Client: The target is kinesin light chain from Branchiostoma lanceolatum.

Target sequence: MNRSIYGKDTAHPDVAASLNNLGNAWSSLGDHRKAVSYYEQSLQMGRNIYGKDTAHPDVAASLNNLGSAWNGVGDHRKAVSYYEQSLQMGRSIYGENTAHPQIARSLNNLCAARRDIGDWRKAISYYDLKKQMEQMIRTSDE

Starting minibinder: SLSPETEDLLKELFAKYDAYLAMKDSGDSSDEDSEEELEEEIDEIYDKAKKLEEEEAREAENQ

Consultant: All structures and binding effects here are predictions from computer-built interfaces, not measurements.

Client: What does p.Lys50Asn do to the binder?

Consultant: It is predicted to bind far worse. Lys50, on the binder's second helix, forms a salt bridge with target Asp128, and with asparagine there the binder has no reliable placement. A shorter, neutral side chain presumably cannot replace that charge pair. The starting design stays as the template, meaning the best design so far.

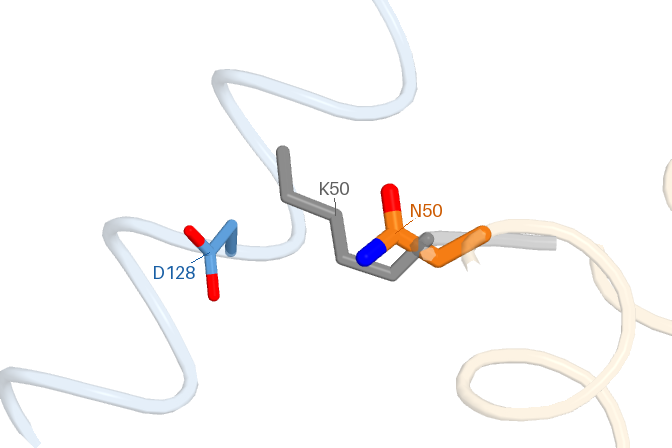
Binder p.Lys50Asn beside target Asp128, with the old side chain gray, the new one orange and the target blue. In every panel, a dashed line is a polar contact in that particular model; some don't hold up in repeat predictions, and the text doesn't count them.

Client: What about p.Glu7Asp, p.Lys11Val and p.Phe14Leu together?

Consultant: The calculation strongly disfavors them. All three original residues lie on the first helix and touch target Trp120, and Phe14 also nestles against target Cys111, Arg115, Ala123, Ile124 and Tyr127. No convincing complex emerges. Smaller side chains may leave this largely nonpolar patch poorly covered, though their effects cannot be separated.

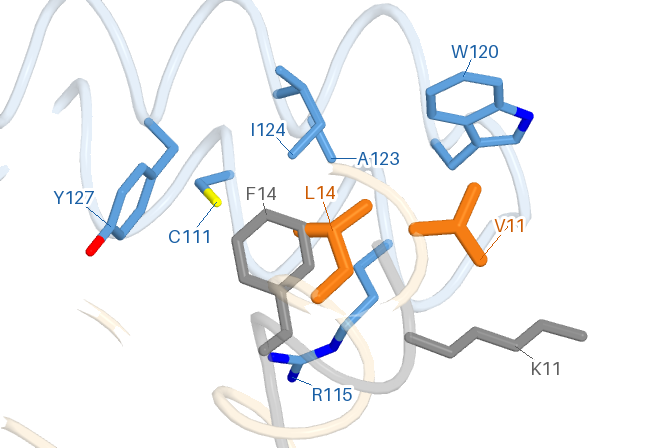
Binder p.Phe14Leu and p.Lys11Val with target Cys111, Arg115, Trp120, Ala123, Ile124 and Tyr127.

Client: And p.Lys11Arg, p.Leu13Ile and p.Ile42Met?

Consultant: They are expected to reduce affinity sharply. In the template, Lys11 rests on target Trp120, Leu13 grazes target Ile124 and Tyr127, and Ile42 just reaches that same tyrosine. The variant cannot be placed with confidence, and the contacts do not explain why such conservative changes cost so much.

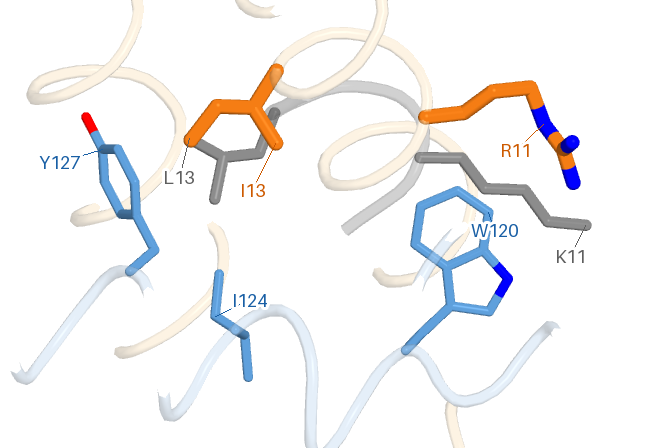
Binder p.Leu13Ile and p.Lys11Arg with target Trp120, Ile124 and Tyr127.

Client: How does p.Leu21Gln fare?

Consultant: It is predicted to bind better and becomes the template. Neither side chain at this first-helix position keeps a steady hold on the target, but binder Tyr17, a turn away, gains a hydrogen bond to target Asn108. The benefit may therefore be indirect, with glutamine better suited to these polar surroundings.

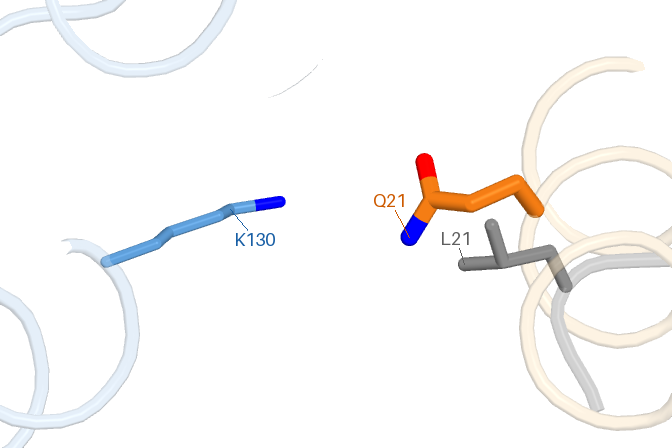
Binder p.Leu21Gln shown with target Lys130.

Client: What happens with p.Leu2Gln, p.Phe14Glu and p.Asp18Thr?

Consultant: That set is predicted to be highly deleterious. Binder Leu2, in a loop, normally lies against target Trp120 and Arg121, while binder Asp18 pairs with target Arg115. The variant has no dependable pose. Losing that pair and putting a carboxylate in place of the Phe14 ring are both plausible causes.

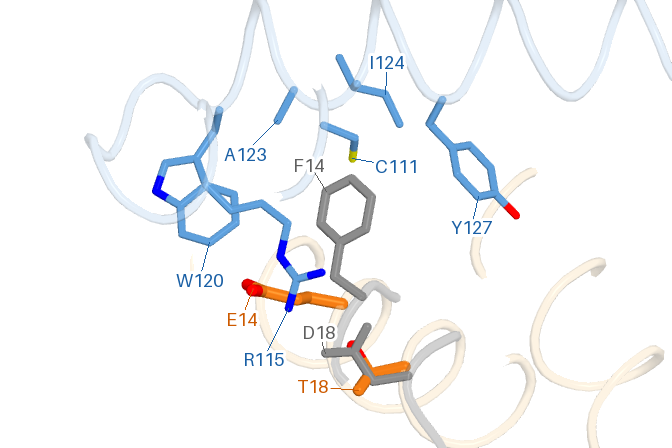
Binder p.Phe14Glu and p.Asp18Thr, overlaid on the template's pose, with target residues including Arg115, Trp120 and Tyr127.

Client: How about p.Leu10Phe, p.Phe14Trp and p.Glu53Asn?

Consultant: Predicted binding is much worse. Template Leu10 sits against target Trp120 and Ile124, near binder Phe14, and Glu53 on the second helix bridges to target Arg121. Larger rings might crowd the patch while asparagine removes a charge, but there is no trustworthy pose to confirm either idea.

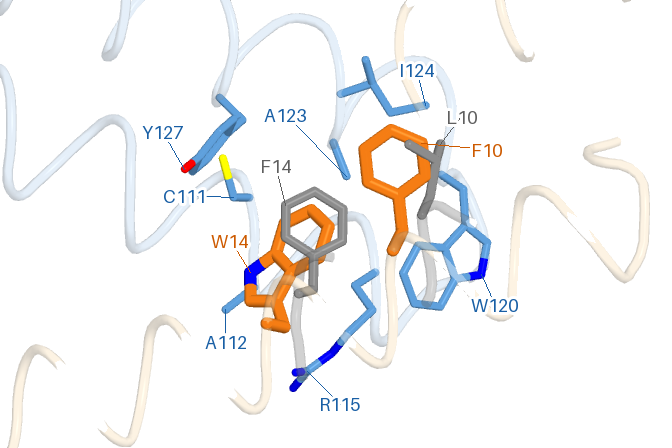
Binder p.Phe14Trp and p.Leu10Phe with target residues including Cys111, Trp120, Ile124 and Tyr127.

Client: What does p.Tyr46Phe do?

Consultant: It is expected to reduce affinity greatly. The ring, on the second helix, still meets target Ile124, Tyr127 and Asp128, but loses its hydrogen bond to Asp128 and its contact with target Lys131. Binder Phe14 also leaves target Ile124, while binder Glu53 gains packing against target Arg121. Since only a hydroxyl is removed, its bond to the aspartate appears important.

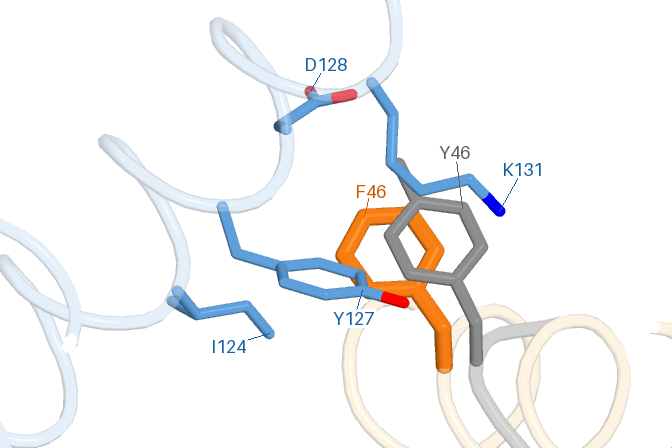
Binder p.Tyr46Phe with target Ile124, Tyr127, Asp128 and Lys131.

Client: And p.Lys11Val, p.Asp18Val and p.Glu53Tyr?

Consultant: This variant is heavily disfavored by the calculation. It removes the acids that pair with target Arg115 and Arg121 and shortens a side chain lying on target Trp120. No clear binding mode remains. Poorer charge matching is a reasonable guess, without singling out any change.

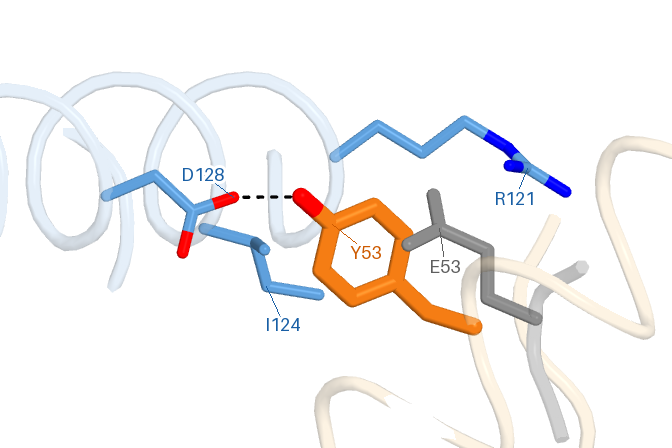
Binder p.Glu53Tyr with target Arg121, Ile124 and Asp128.

Client: What comes of p.Leu13Trp, p.Phe14Tyr and p.Asp43Gln?

Consultant: They are predicted to be deleterious. Binder Trp13 reaches target Trp120 and Tyr127, and binder Glu53 picks up target Ile124. However, Tyr14 gives up target Ala123, Ile124 and Tyr127 while gaining Ala112, and Gln43 lacks the salt bridge that Asp43 makes from the second helix to target Lys131. The new packing apparently fails to offset the losses.

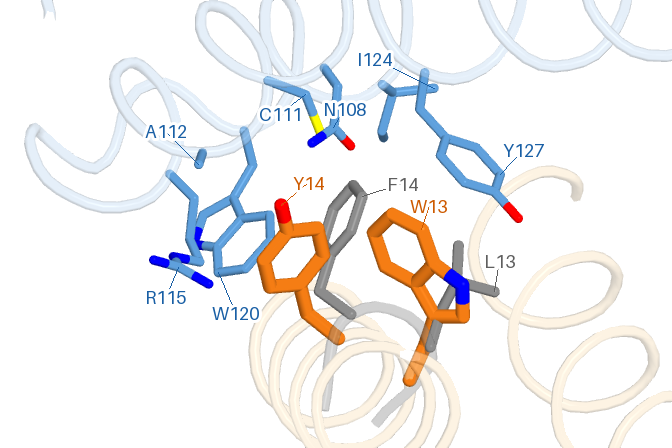
Binder p.Phe14Tyr and p.Leu13Trp with target residues including Ala112, Trp120 and Tyr127.

Client: How do p.Leu10Tyr, p.Lys11Arg and p.Leu13Ala compare with the template?

Consultant: They are predicted to bind worse. Tyr10 keeps target Ile124 but loses Trp120, Arg11 stays on that tryptophan, and Ala13 makes no lasting contact. Binder Glu7 gains a hydrogen bond to target Trp120, yet binder Leu2, Phe14 and Tyr46 lose target Arg121, Ala123 and Ile124, respectively, suggesting a looser fit overall.

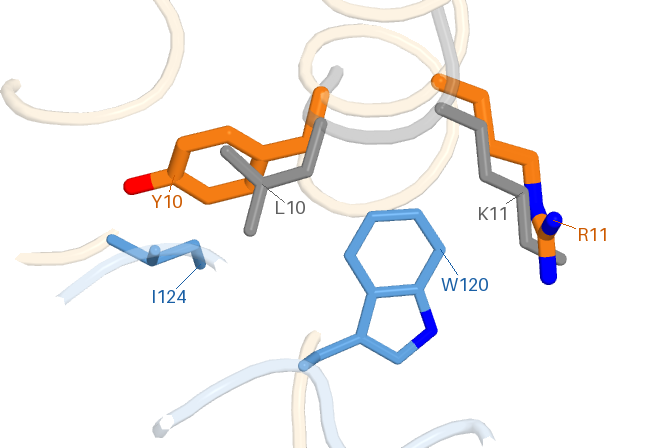
Binder p.Leu10Tyr and p.Lys11Arg with target Trp120 and Ile124.

Client: What about p.Leu13Ala, p.Tyr17Arg and p.Lys50Ser?

Consultant: A large drop in affinity is expected. Template Tyr17 hydrogen-bonds to target Asn108 and Lys130 and leans on Tyr127, whereas the variant's placement is uncertain. Arginine may sit badly near that lysine, and removing binder Lys50 again sacrifices its bridge to target Asp128.

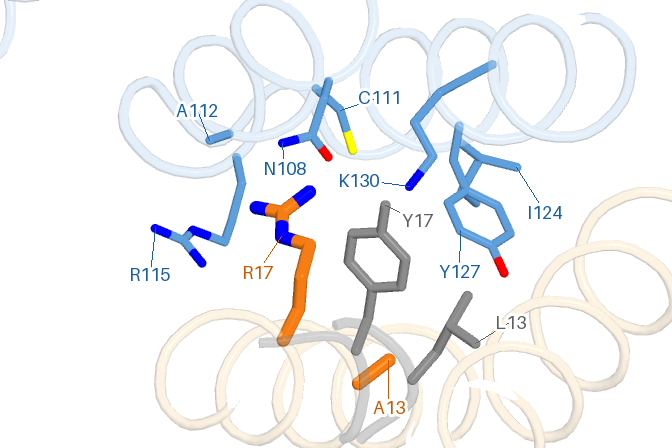
Binder p.Tyr17Arg and p.Leu13Ala with target residues including Asn108, Tyr127 and Lys130.

Client: And p.Glu39Ser?

Consultant: It is predicted to be roughly neutral, so the template stays. Glu39, on the second helix, forms a salt bridge with target Arg138, while serine has no regular partner. That bridge seems to contribute little.

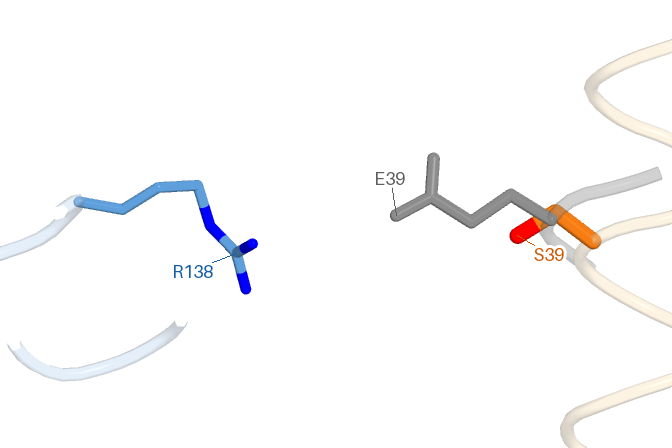
Binder p.Glu39Ser with target Arg138.

Client: What about p.Glu39Asp at the same position?

Consultant: Predicted binding is again about the same, and glutamate is retained. Aspartate keeps the charge but loses the bridge to target Arg138, probably through shorter reach. Both variants suggest that this pairing is dispensable.

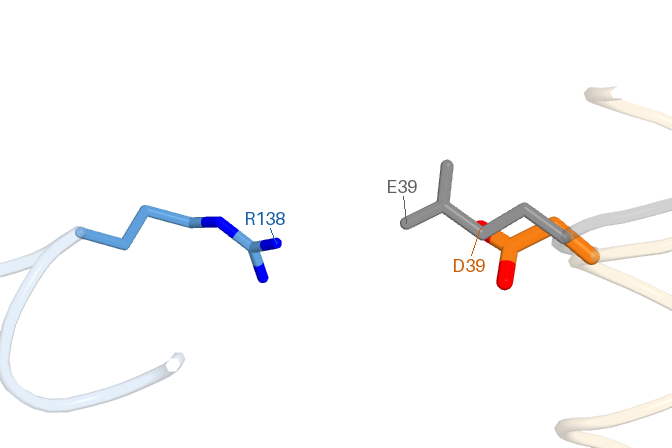
Binder p.Glu39Asp with target Arg138.

Client: How do p.Leu2Phe, p.Lys24Arg and p.Ile42Thr fare?

Consultant: The calculation disfavors them. Phe2 keeps target Trp120 and Arg121 and adds Ile124. Binder position 24, on the first helix, has no stable contact either way, and Thr42 skims target Tyr127 as isoleucine does. These contacts do not account for the decline.

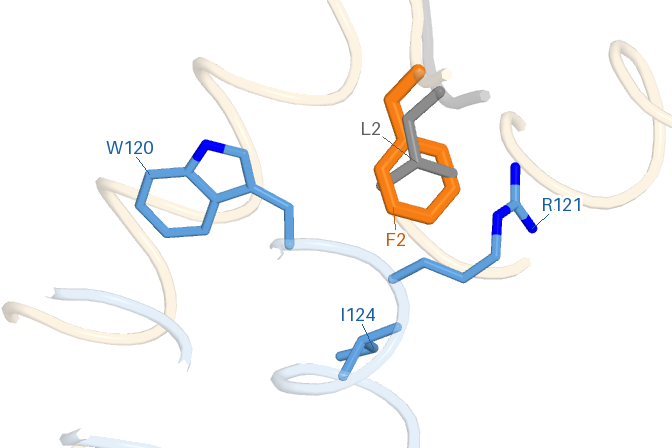
Binder p.Leu2Phe with target Trp120, Arg121 and Ile124.

Client: What of p.Glu7Met, p.Asp18Trp and p.Lys50Asn?

Consultant: This variant is predicted to bind far worse. It alters a neighbor of target Trp120, removes the charged partners of target Arg115 and Asp128, and yields no credible pose. Given its effect alone, p.Lys50Asn could be enough, so little can be concluded about the other two changes.

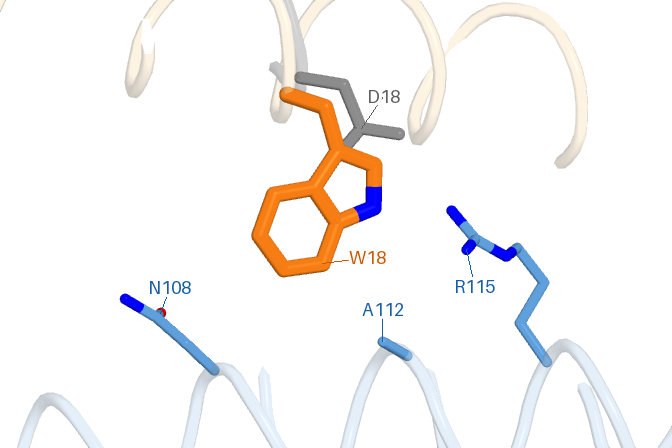
Binder p.Asp18Trp with target Asn108, Ala112 and Arg115.

Client: And p.Leu2Phe, p.Tyr17Asn and p.Lys51Pro?

Consultant: Together they are expected to enhance affinity, and all three enter the template. Phe2 lies on target Trp120 and Arg121 as leucine does. Asn17 preserves the hydrogen bonds to target Asn108 and Lys130 and the contact with Tyr127, so a compact amide seems able to stand in for tyrosine. Pro51 has no steady target contact, and proline usually strains a helix.

Elsewhere, binder Gln21 meets target Asn108, binder Glu53 trades its bridge with target Arg121 for contact with Ile124, and binder Tyr46 leaves that isoleucine. No single change can take the credit.

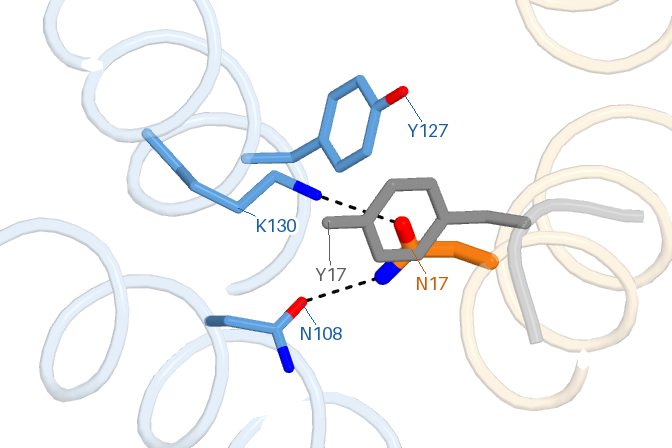
Binder p.Tyr17Asn with target Asn108, Tyr127 and Lys130.

Client: What does p.Ile42Thr do on its own?

Consultant: It is predicted to be beneficial and is carried forward. Threonine still only brushes target Tyr127. Binder Lys24 and Glu53 gain bridges to target Glu134 and Arg121, respectively, and binder Glu7 settles on target Trp120, although binder Phe14 loses target Ile124 and Tyr127. A small shift in seating may be responsible. The earlier, disfavored variant containing Thr42 has a different template and accompanying changes, so context may matter.

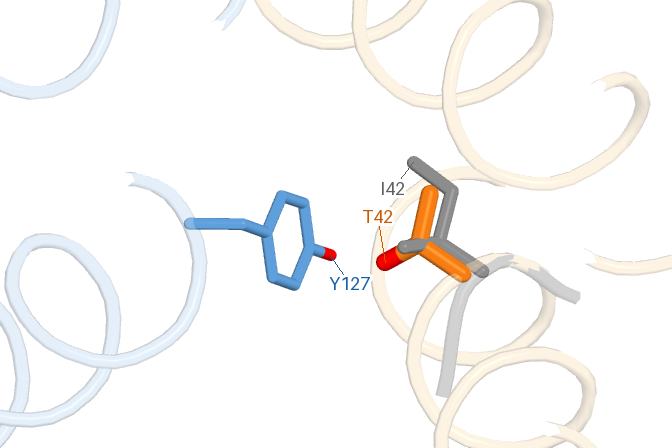
Binder p.Ile42Thr with target Tyr127.

Client: How about p.Glu7Ile, p.Ala19Ile and p.Glu53Arg?

Consultant: The calculation favors this variant, which becomes the template. Ile7 offers target Trp120 a nonpolar surface, while Ile19, on the first helix, has no persistent contact. Arg53 stays against target Ile124 and bridges to target Asp128, replacing glutamate's pairing with Arg121. Binder Phe2 gains target Ile124 and binder Phe14 recovers target Ile124 and Tyr127, though the bridge from binder Lys24 disappears. Fuller packing and the new charge pair may both help.

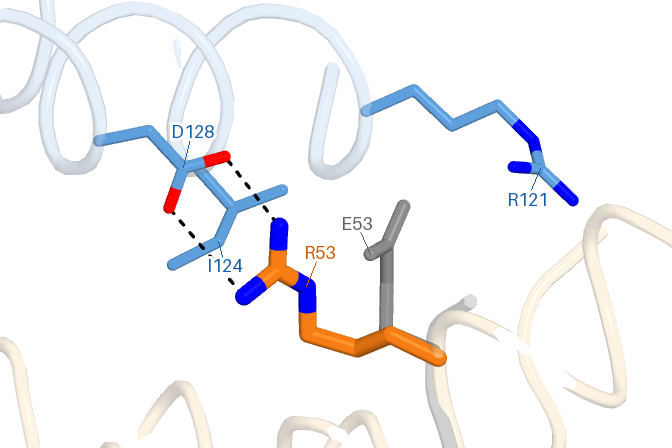
Binder p.Glu53Arg with target Arg121, Ile124 and Asp128.

Client: Which design is best overall?

Consultant: This latest template, which has a confidently modelled interface and is predicted to bind far better than the start. It carries p.Leu2Phe, p.Glu7Ile, p.Tyr17Asn, p.Ala19Ile, p.Leu21Gln, p.Ile42Thr, p.Lys51Pro and p.Glu53Arg.

Final sequence: SFSPETIDLLKELFAKNDIYQAMKDSGDSSDEDSEEELEEETDEIYDKAKPLREEEAREAENQ

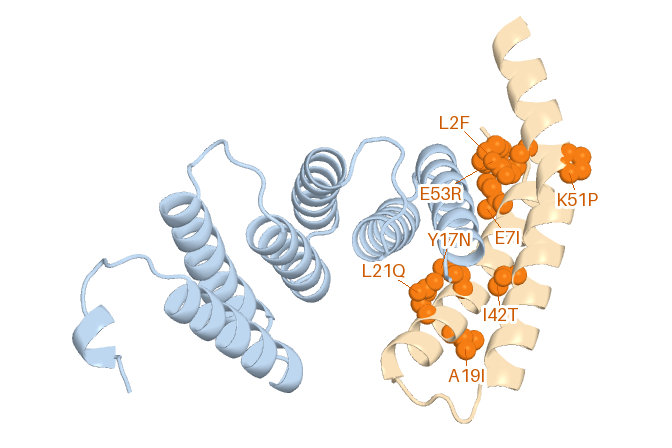
The whole final complex, with the target pale blue, the binder pale orange and side chains that differ from the start as orange spheres.

Client: So what does this target want from a binder?

Consultant: The predictions favor nonpolar cover over target Trp120, Ile124 and Tyr127. Binder Phe14 is central, supported by Phe2, Ile7, Leu10, Leu13 and the long chain of Lys11. Every variant altering position 10, 11, 13 or 14 is disfavored, though always with several changes at once.

Around that patch, they favor matched polar partners. The clearest case is target Asp128, where removing either the hydroxyl of binder Tyr46 or the charge of binder Lys50 is very costly. In the final design, Arg53 supplies that salt bridge. Binder Asp18 and Asp43 provide acids for target Arg115 and Lys131, and binder Asn17 hydrogen-bonds to target Asn108 and Lys130. At the binder's margins, polar Gln21 and Thr42 each help, apparently indirectly, while position 39 tolerates serine or aspartate.

The predictions argue against resizing or charging the binder's central hydrophobic residues, stripping its acids at 18 and 43, or leaving target Asp128 without both a hydroxyl and a positive partner.